# Mutating a minibinder against a RelE/StbE family toxin

The starting design was a helical minibinder of 85 residues, set against an addiction module toxin of the RelE/StbE family from the Terrabacteria group. Every structure and binding outcome described here was predicted by computer, and none was measured.

Target sequence: MKVVWNNRFKRAFKKLIKKNHELQNKITTVLILLSEDPFTPSLKSHKLTGNLSELWSCSVSYDCRIIFTFSQDKNSEESLIILVDIGSHDEVY

Starting binder sequence: QSFAIKKILFIAQFVEDTLEEIKEEGAPEVAKLFRKVFRRMERRGFTDEDMELVSKLFQIVLFIDDDEKALKKIKKILKKELAKQ

The binder met the toxin with two helices. On helix 1, F3 lay against target T29 and I32, K6 formed a salt bridge with target E36, and K7 hydrogen-bonded to target N25 while touching T28 and I32. Further along, F10 sat among target V3, W5, L31 and I32, F14 leaned on target W5, and E21 paired with target K10.

On helix 3, F58 touched target F13 and Q59 hydrogen-bonded to target Q24. Binder L62 covered target F13 and K14, and F63 rested on target I17 and K18.

Each step made one mutation in the parent sequence, the best design up to that point.

## Step 1: F10M

F10M was predicted to be tolerated, and the parent sequence stayed as it was. Methionine replaced a rigid ring on helix 1 with a flexible nonpolar chain and reached the same target residues, V3, W5, L31 and I32.

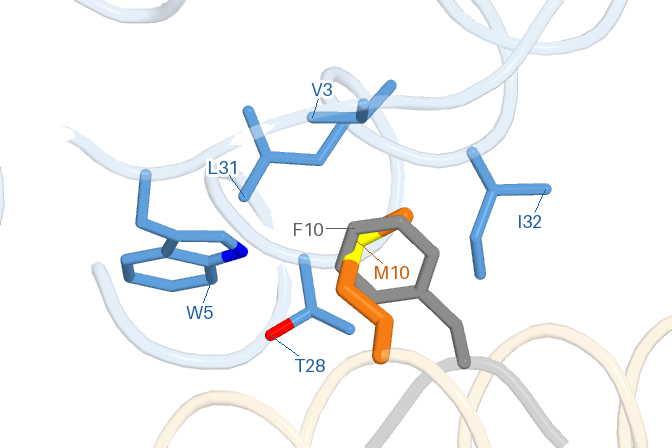
F10M, with the old side chain in gray, the new one in orange, and target V3, W5, T28, L31 and I32 in blue. Here and below, any dashes link polar atoms that lie close in one sampled model; the text goes by what most predictions agree on, which may be fewer bonds.

## Step 2: F10V

F10V scored about level with the parent sequence and was not kept. Of the ring's contacts, the short valine retained only target L31. Binder K7 and Q59 lost their hydrogen bonds, while D65 gained a salt bridge with target K18, which may have offset some of the losses.

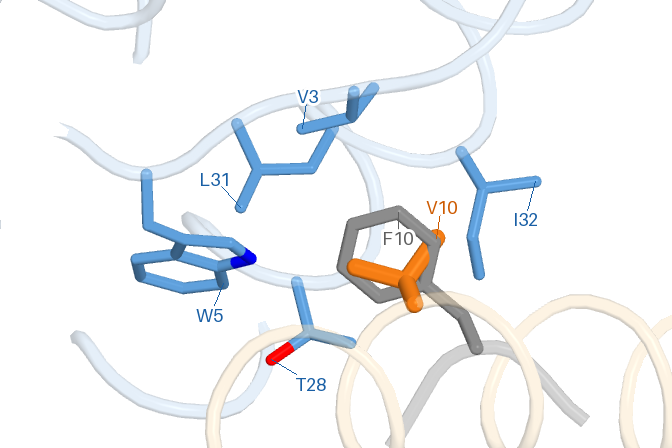
F10V among target V3, W5, T28, L31 and I32.

## Step 3: D17S

D17S came out ahead in the prediction and was carried forward. The aspartate on helix 1 had no steady partner, whereas serine hydrogen-bonded to target K10. Binder D65 also gained a salt bridge with target K18. The small hydroxyl may have suited the space beside target K10 better than a carboxylate, despite lacking its charge.

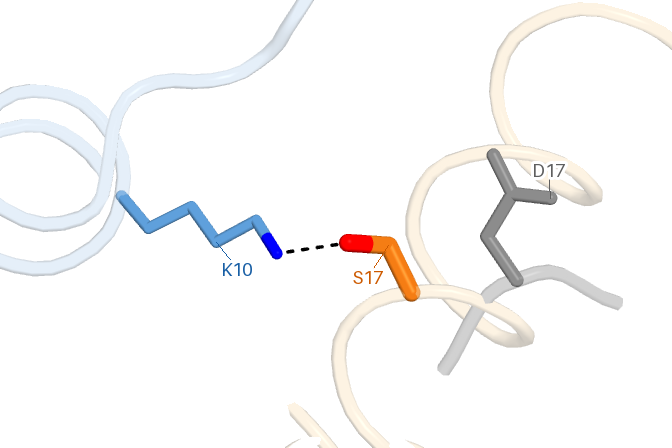
D17S beside target K10.

## Step 4: E21H

With E21H, computed binding went down, so the mutation was dropped. Glutamate had lain against target K10 and formed a salt bridge with it, but the largely neutral histidine made no lasting contact. The links from binder S17 to target K10 and from binder D65 to target K18 also disappeared. Losing the negative charge probably loosened this end of helix 1.

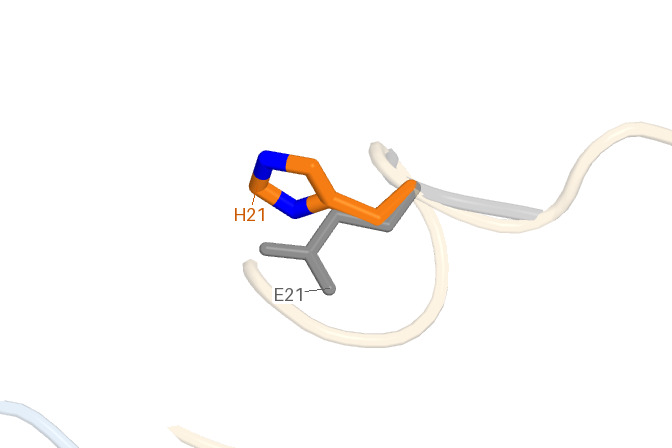
E21H, with the old binder laid onto the new pose and no target residue near enough to draw.

## Step 5: F10M

Tried again with S17 in place, F10M was predicted to be advantageous and joined the parent sequence. Both side chains touched target V3, W5, L31 and I32. Methionine may have adapted more closely to this hydrophobic patch, but the contacts do not explain why it helped now and had been neutral before.

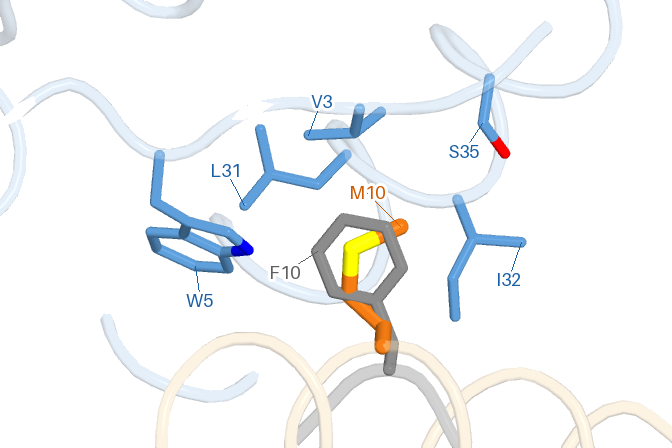
F10M among target V3, W5, L31, I32 and S35.

## Step 6: S17F

S17F scored far below the parent sequence and was discarded. Serine had held target K10 through hydrogen bonding, including a backbone bond. Phenylalanine lay against target N7 and K10 without those bonds, and a nonpolar ring was probably a poor match for such polar neighbors.

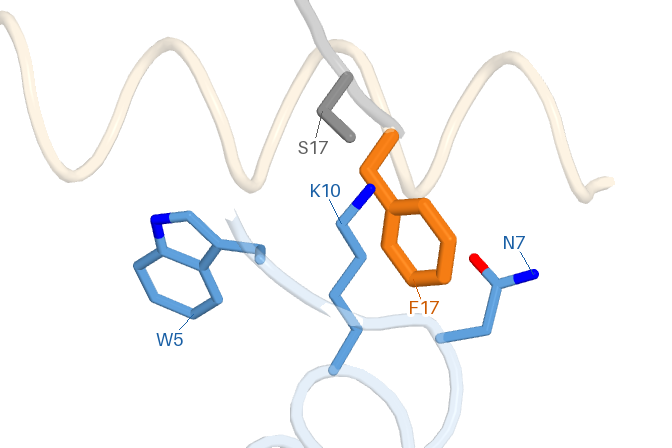
S17F with target W5, N7 and K10.

## Step 7: E21D

Computed binding went up with E21D, which was kept. Aspartate preserved the salt bridge to target K10 with a side chain one carbon shorter. It may have held the charge in place with less freedom to move, although the contact itself was of the same kind.

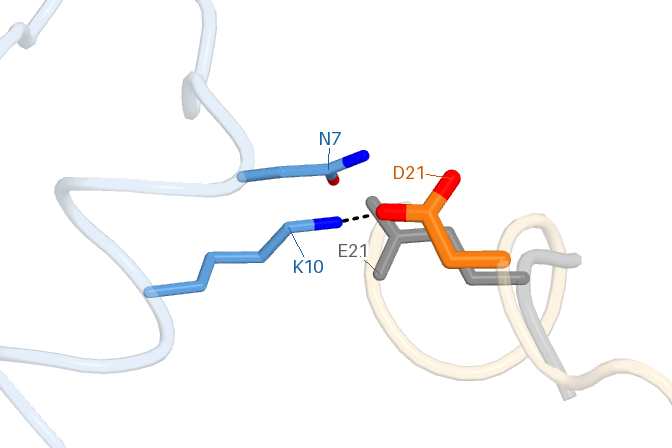
E21D near target N7 and K10.

## Step 8: M10W

M10W was predicted to be severely damaging, and methionine stayed. Tryptophan still touched target W5, L31 and I32 but exchanged V3 for T28, and binder F14 lost contact with target K14. The bulky double ring may have kept helix 1 from settling against the toxin.

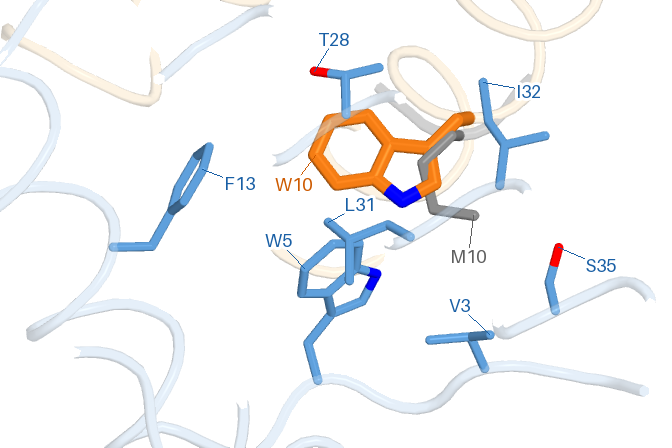
M10W among target V3, W5, F13, T28, L31, I32 and S35.

## Step 9: F3D

F3D came out far behind in the prediction and was rejected. Near the start of helix 1, phenylalanine had covered target T29 and I32, while aspartate found no stable partner. Binder K7 lost its hydrogen bond to target N25, and K6 and F63 lost their close fit against target E36 and H21, respectively. The ring seems to have been a hydrophobic anchor that a small, charged group could not replace.

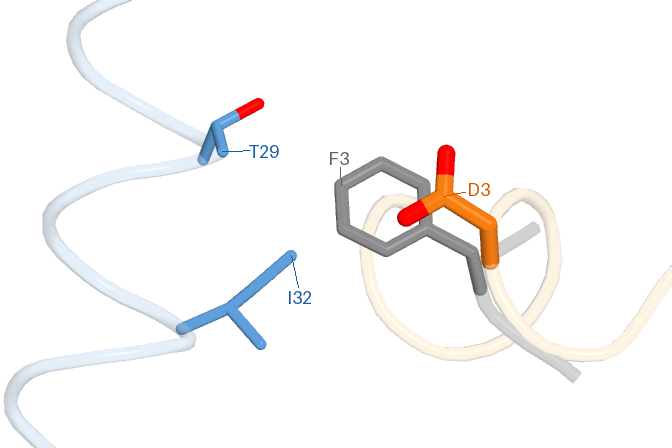
F3D opposite target T29 and I32.

## Step 10: F58K

F58K scored below the parent sequence and was set aside. The ring on helix 3 had rested on target F13 and Q24. Lysine hydrogen-bonded to Q24 but let go of F13, and binder K7 and F14 lost touch with target T28 and K14, respectively. The new polar bond apparently did not make up for the aromatic contact.

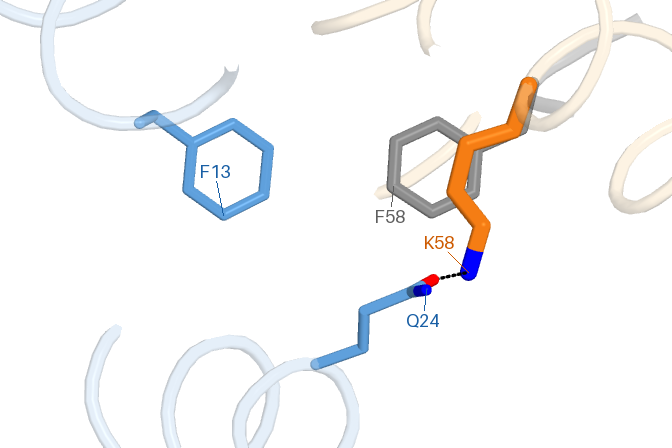
F58K with target F13 and Q24.

## Step 11: K6R

K6R left computed binding about unchanged, so lysine remained. Arginine kept the salt bridge with target E36 and the contact with I32, though it no longer lay closely against E36. Either long, positive side chain seemed adequate at this spot on helix 1.

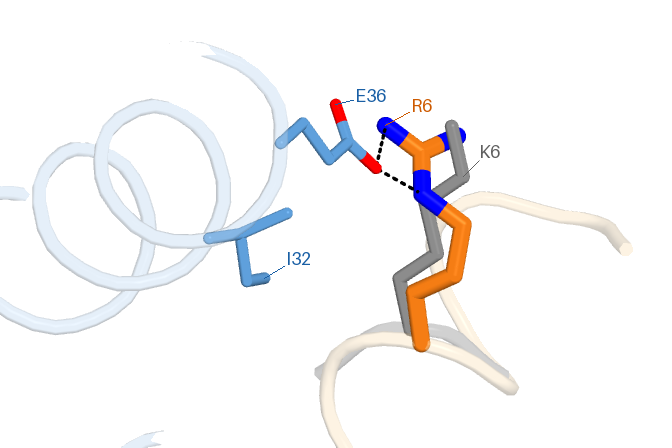
K6R beside target I32 and E36.

## Step 12: S17Y

Computed binding fell sharply with S17Y, and it was not adopted. Tyrosine leaned on target W5 and K10, but despite having a hydroxyl it did not reproduce serine's hydrogen bonding to K10. Together with S17F, this suggested that the site suited a small polar group close to the helix.

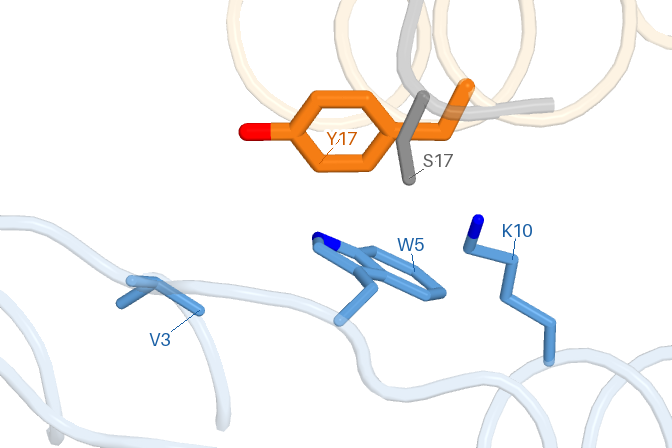
S17Y with target V3, W5 and K10.

## Step 13: K6Y

K6Y was predicted to be highly damaging and was dropped. Tyrosine stayed against target I32 but lost the salt bridge with E36, and binder S17 lost its backbone hydrogen bond to target K10. Since arginine had been tolerated, the missing positive charge was a likely cause, perhaps along with the ring's shape.

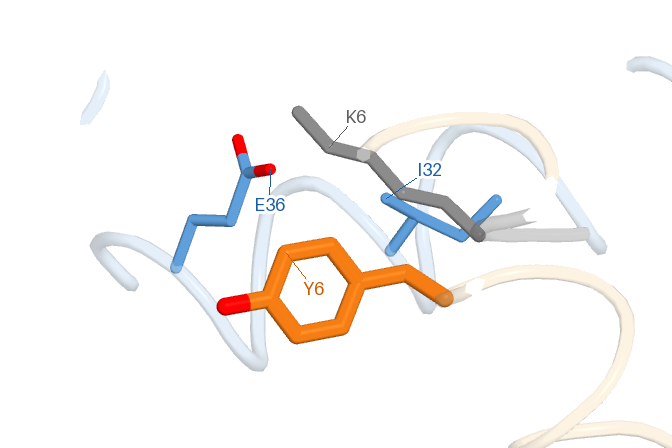
K6Y beside target I32 and E36.

## Step 14: L62E

L62E scored far below the parent sequence, which kept its leucine. That side chain on helix 3 had touched target F13 and K14, whereas glutamate met I17. Binder M10 gained contact with target T28 and F58 with target I17, while K6 lost its close fit against target E36. Placing a charge beside the nonpolar target residues F13 and I17 probably cost more than the new contacts returned.

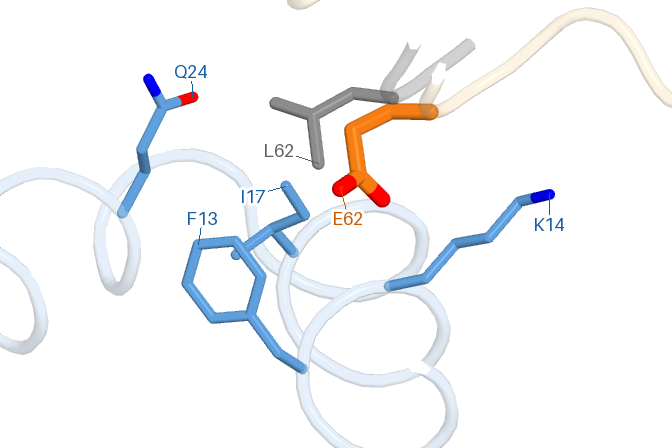
L62E among target F13, K14, I17 and Q24.

## Step 15: Q59I

Q59I came out behind in the prediction and was not kept. By now this helix 3 glutamine only grazed target Q24, and isoleucine made no consistent contact. Binder K6 also sat less closely against target E36. These small changes do not clearly explain the result.

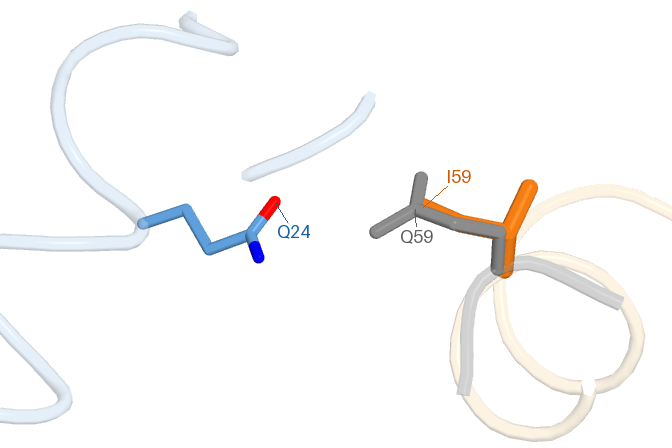
Q59I near target Q24.

## Step 16: M10Y

M10Y sent computed binding steeply down and was rejected. Methionine had nestled among target V3, W5, L31 and I32, but with tyrosine the binder could not be placed reliably, so its contacts are unknown. A rigid ring with a polar tip may have been hard to fit into this nonpolar patch.

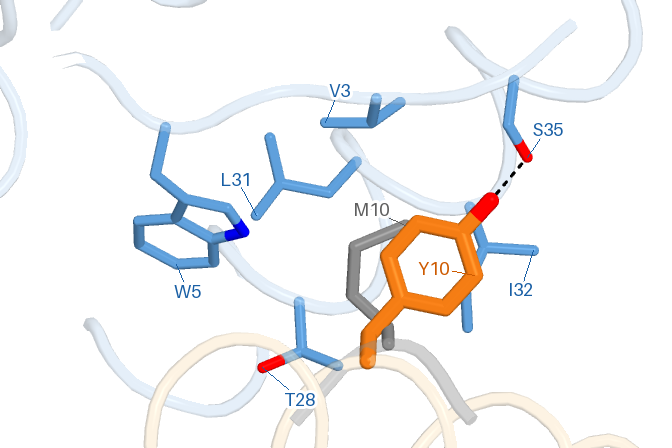
M10Y with target V3, W5, T28, L31, I32 and S35.

## Step 17: M10F

M10F, a return to the starting residue, scored far below the parent sequence and was discarded. The ring kept target V3, L31 and I32 but exchanged W5 for S35, and binder K6 lost its snug contact with target E36.

Phenylalanine and methionine had been about equal in the starting design. The mutations at binder positions 17 and 21 may have seated helix 1 in a way that left less room for a ring.

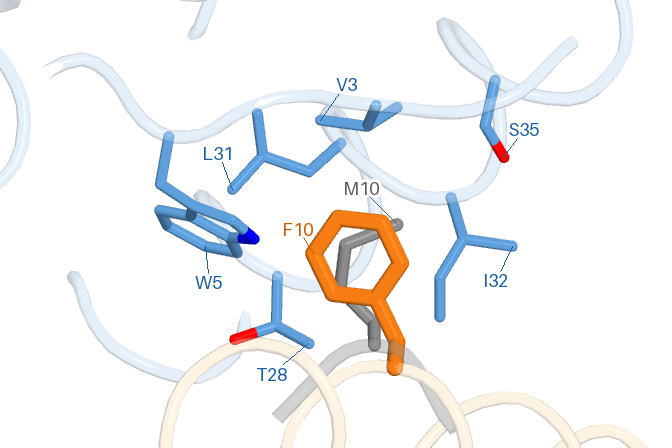
M10F among target V3, W5, T28, L31, I32 and S35.

## Step 18: E68K

E68K was predicted to be tolerated, leaving the parent sequence unchanged. Neither side chain at this helix 4 position made lasting contact with the toxin, which probably explains why reversing the charge mattered so little.

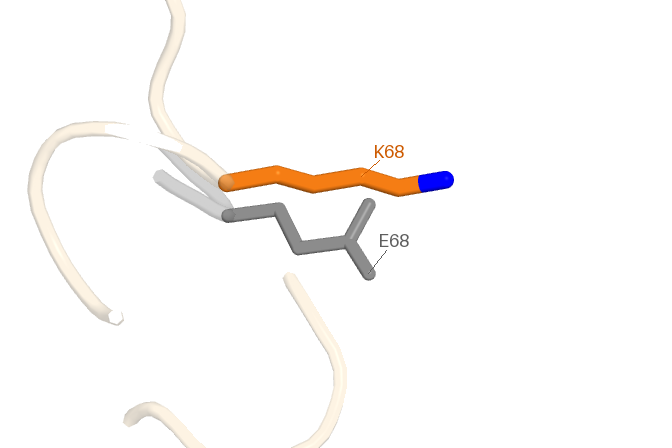
E68K, with no target residue near enough to draw.

## Step 19: L62A

L62A came out ahead in the prediction and was kept. Leucine had rested on target F13 and K14, while alanine only brushed K14, I17 and K18. Elsewhere, binder M10 gained contact with target T28 and F58 with target I17.

Removing bulk may have let the neighboring surfaces settle together. L62E had gained those same contacts and fared much worse, so any such benefit seemed to depend on the replacement being small or uncharged.

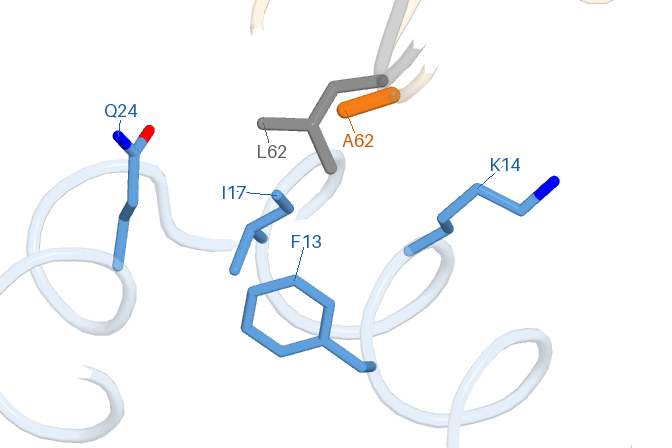
L62A among target F13, K14, I17 and Q24.

## The final design: F10M, D17S, E21D and L62A

The best design carried these four mutations. It scored far above the starting design, and its interface was predicted with confidence.

Final binder sequence: QSFAIKKILMIAQFVESTLEDIKEEGAPEVAKLFRKVFRRMERRGFTDEDMELVSKLFQIVAFIDDDEKALKKIKKILKKELAKQ

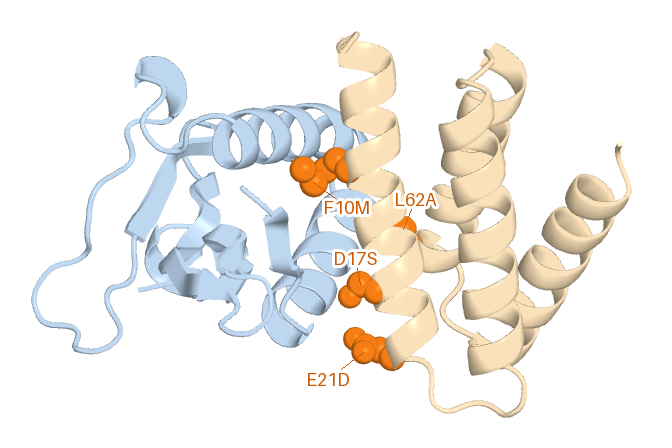
The final complex, with the target in pale blue, the binder in pale orange, and side chains that differ from the start as orange spheres.

## What this target wants from a binder

The predictions favor hydrophobic contacts along helix 1, supported by complementary charges. Binder F3 covers target T29 and I32, and a flexible methionine at position 10 fits among target V3, W5, T28, L31 and I32. Position 6 favors lysine or arginine opposite target E36. Target K10 is best met by a small hydrogen-bonding serine at 17 and an acid at 21, preferably aspartate.

On helix 3, they favor phenylalanine at 58 against target F13, I17 and Q24, a small alanine at 62, and glutamine over isoleucine at 59. Binder F14 against target W5, K10, F13 and K14, F63 against target I17, K18 and H21, and D65 paired with target K18 also contribute to the modelled interface, as does K7 against target T28, though none was mutated.

The predictions argue against aromatic rings at binder positions 6 and 17, and at 10 once S17 and D21 are present. They also disfavor losing the negative charge at 21, or placing charges at 3, 58 or 62, where the binder faces largely nonpolar parts of the toxin.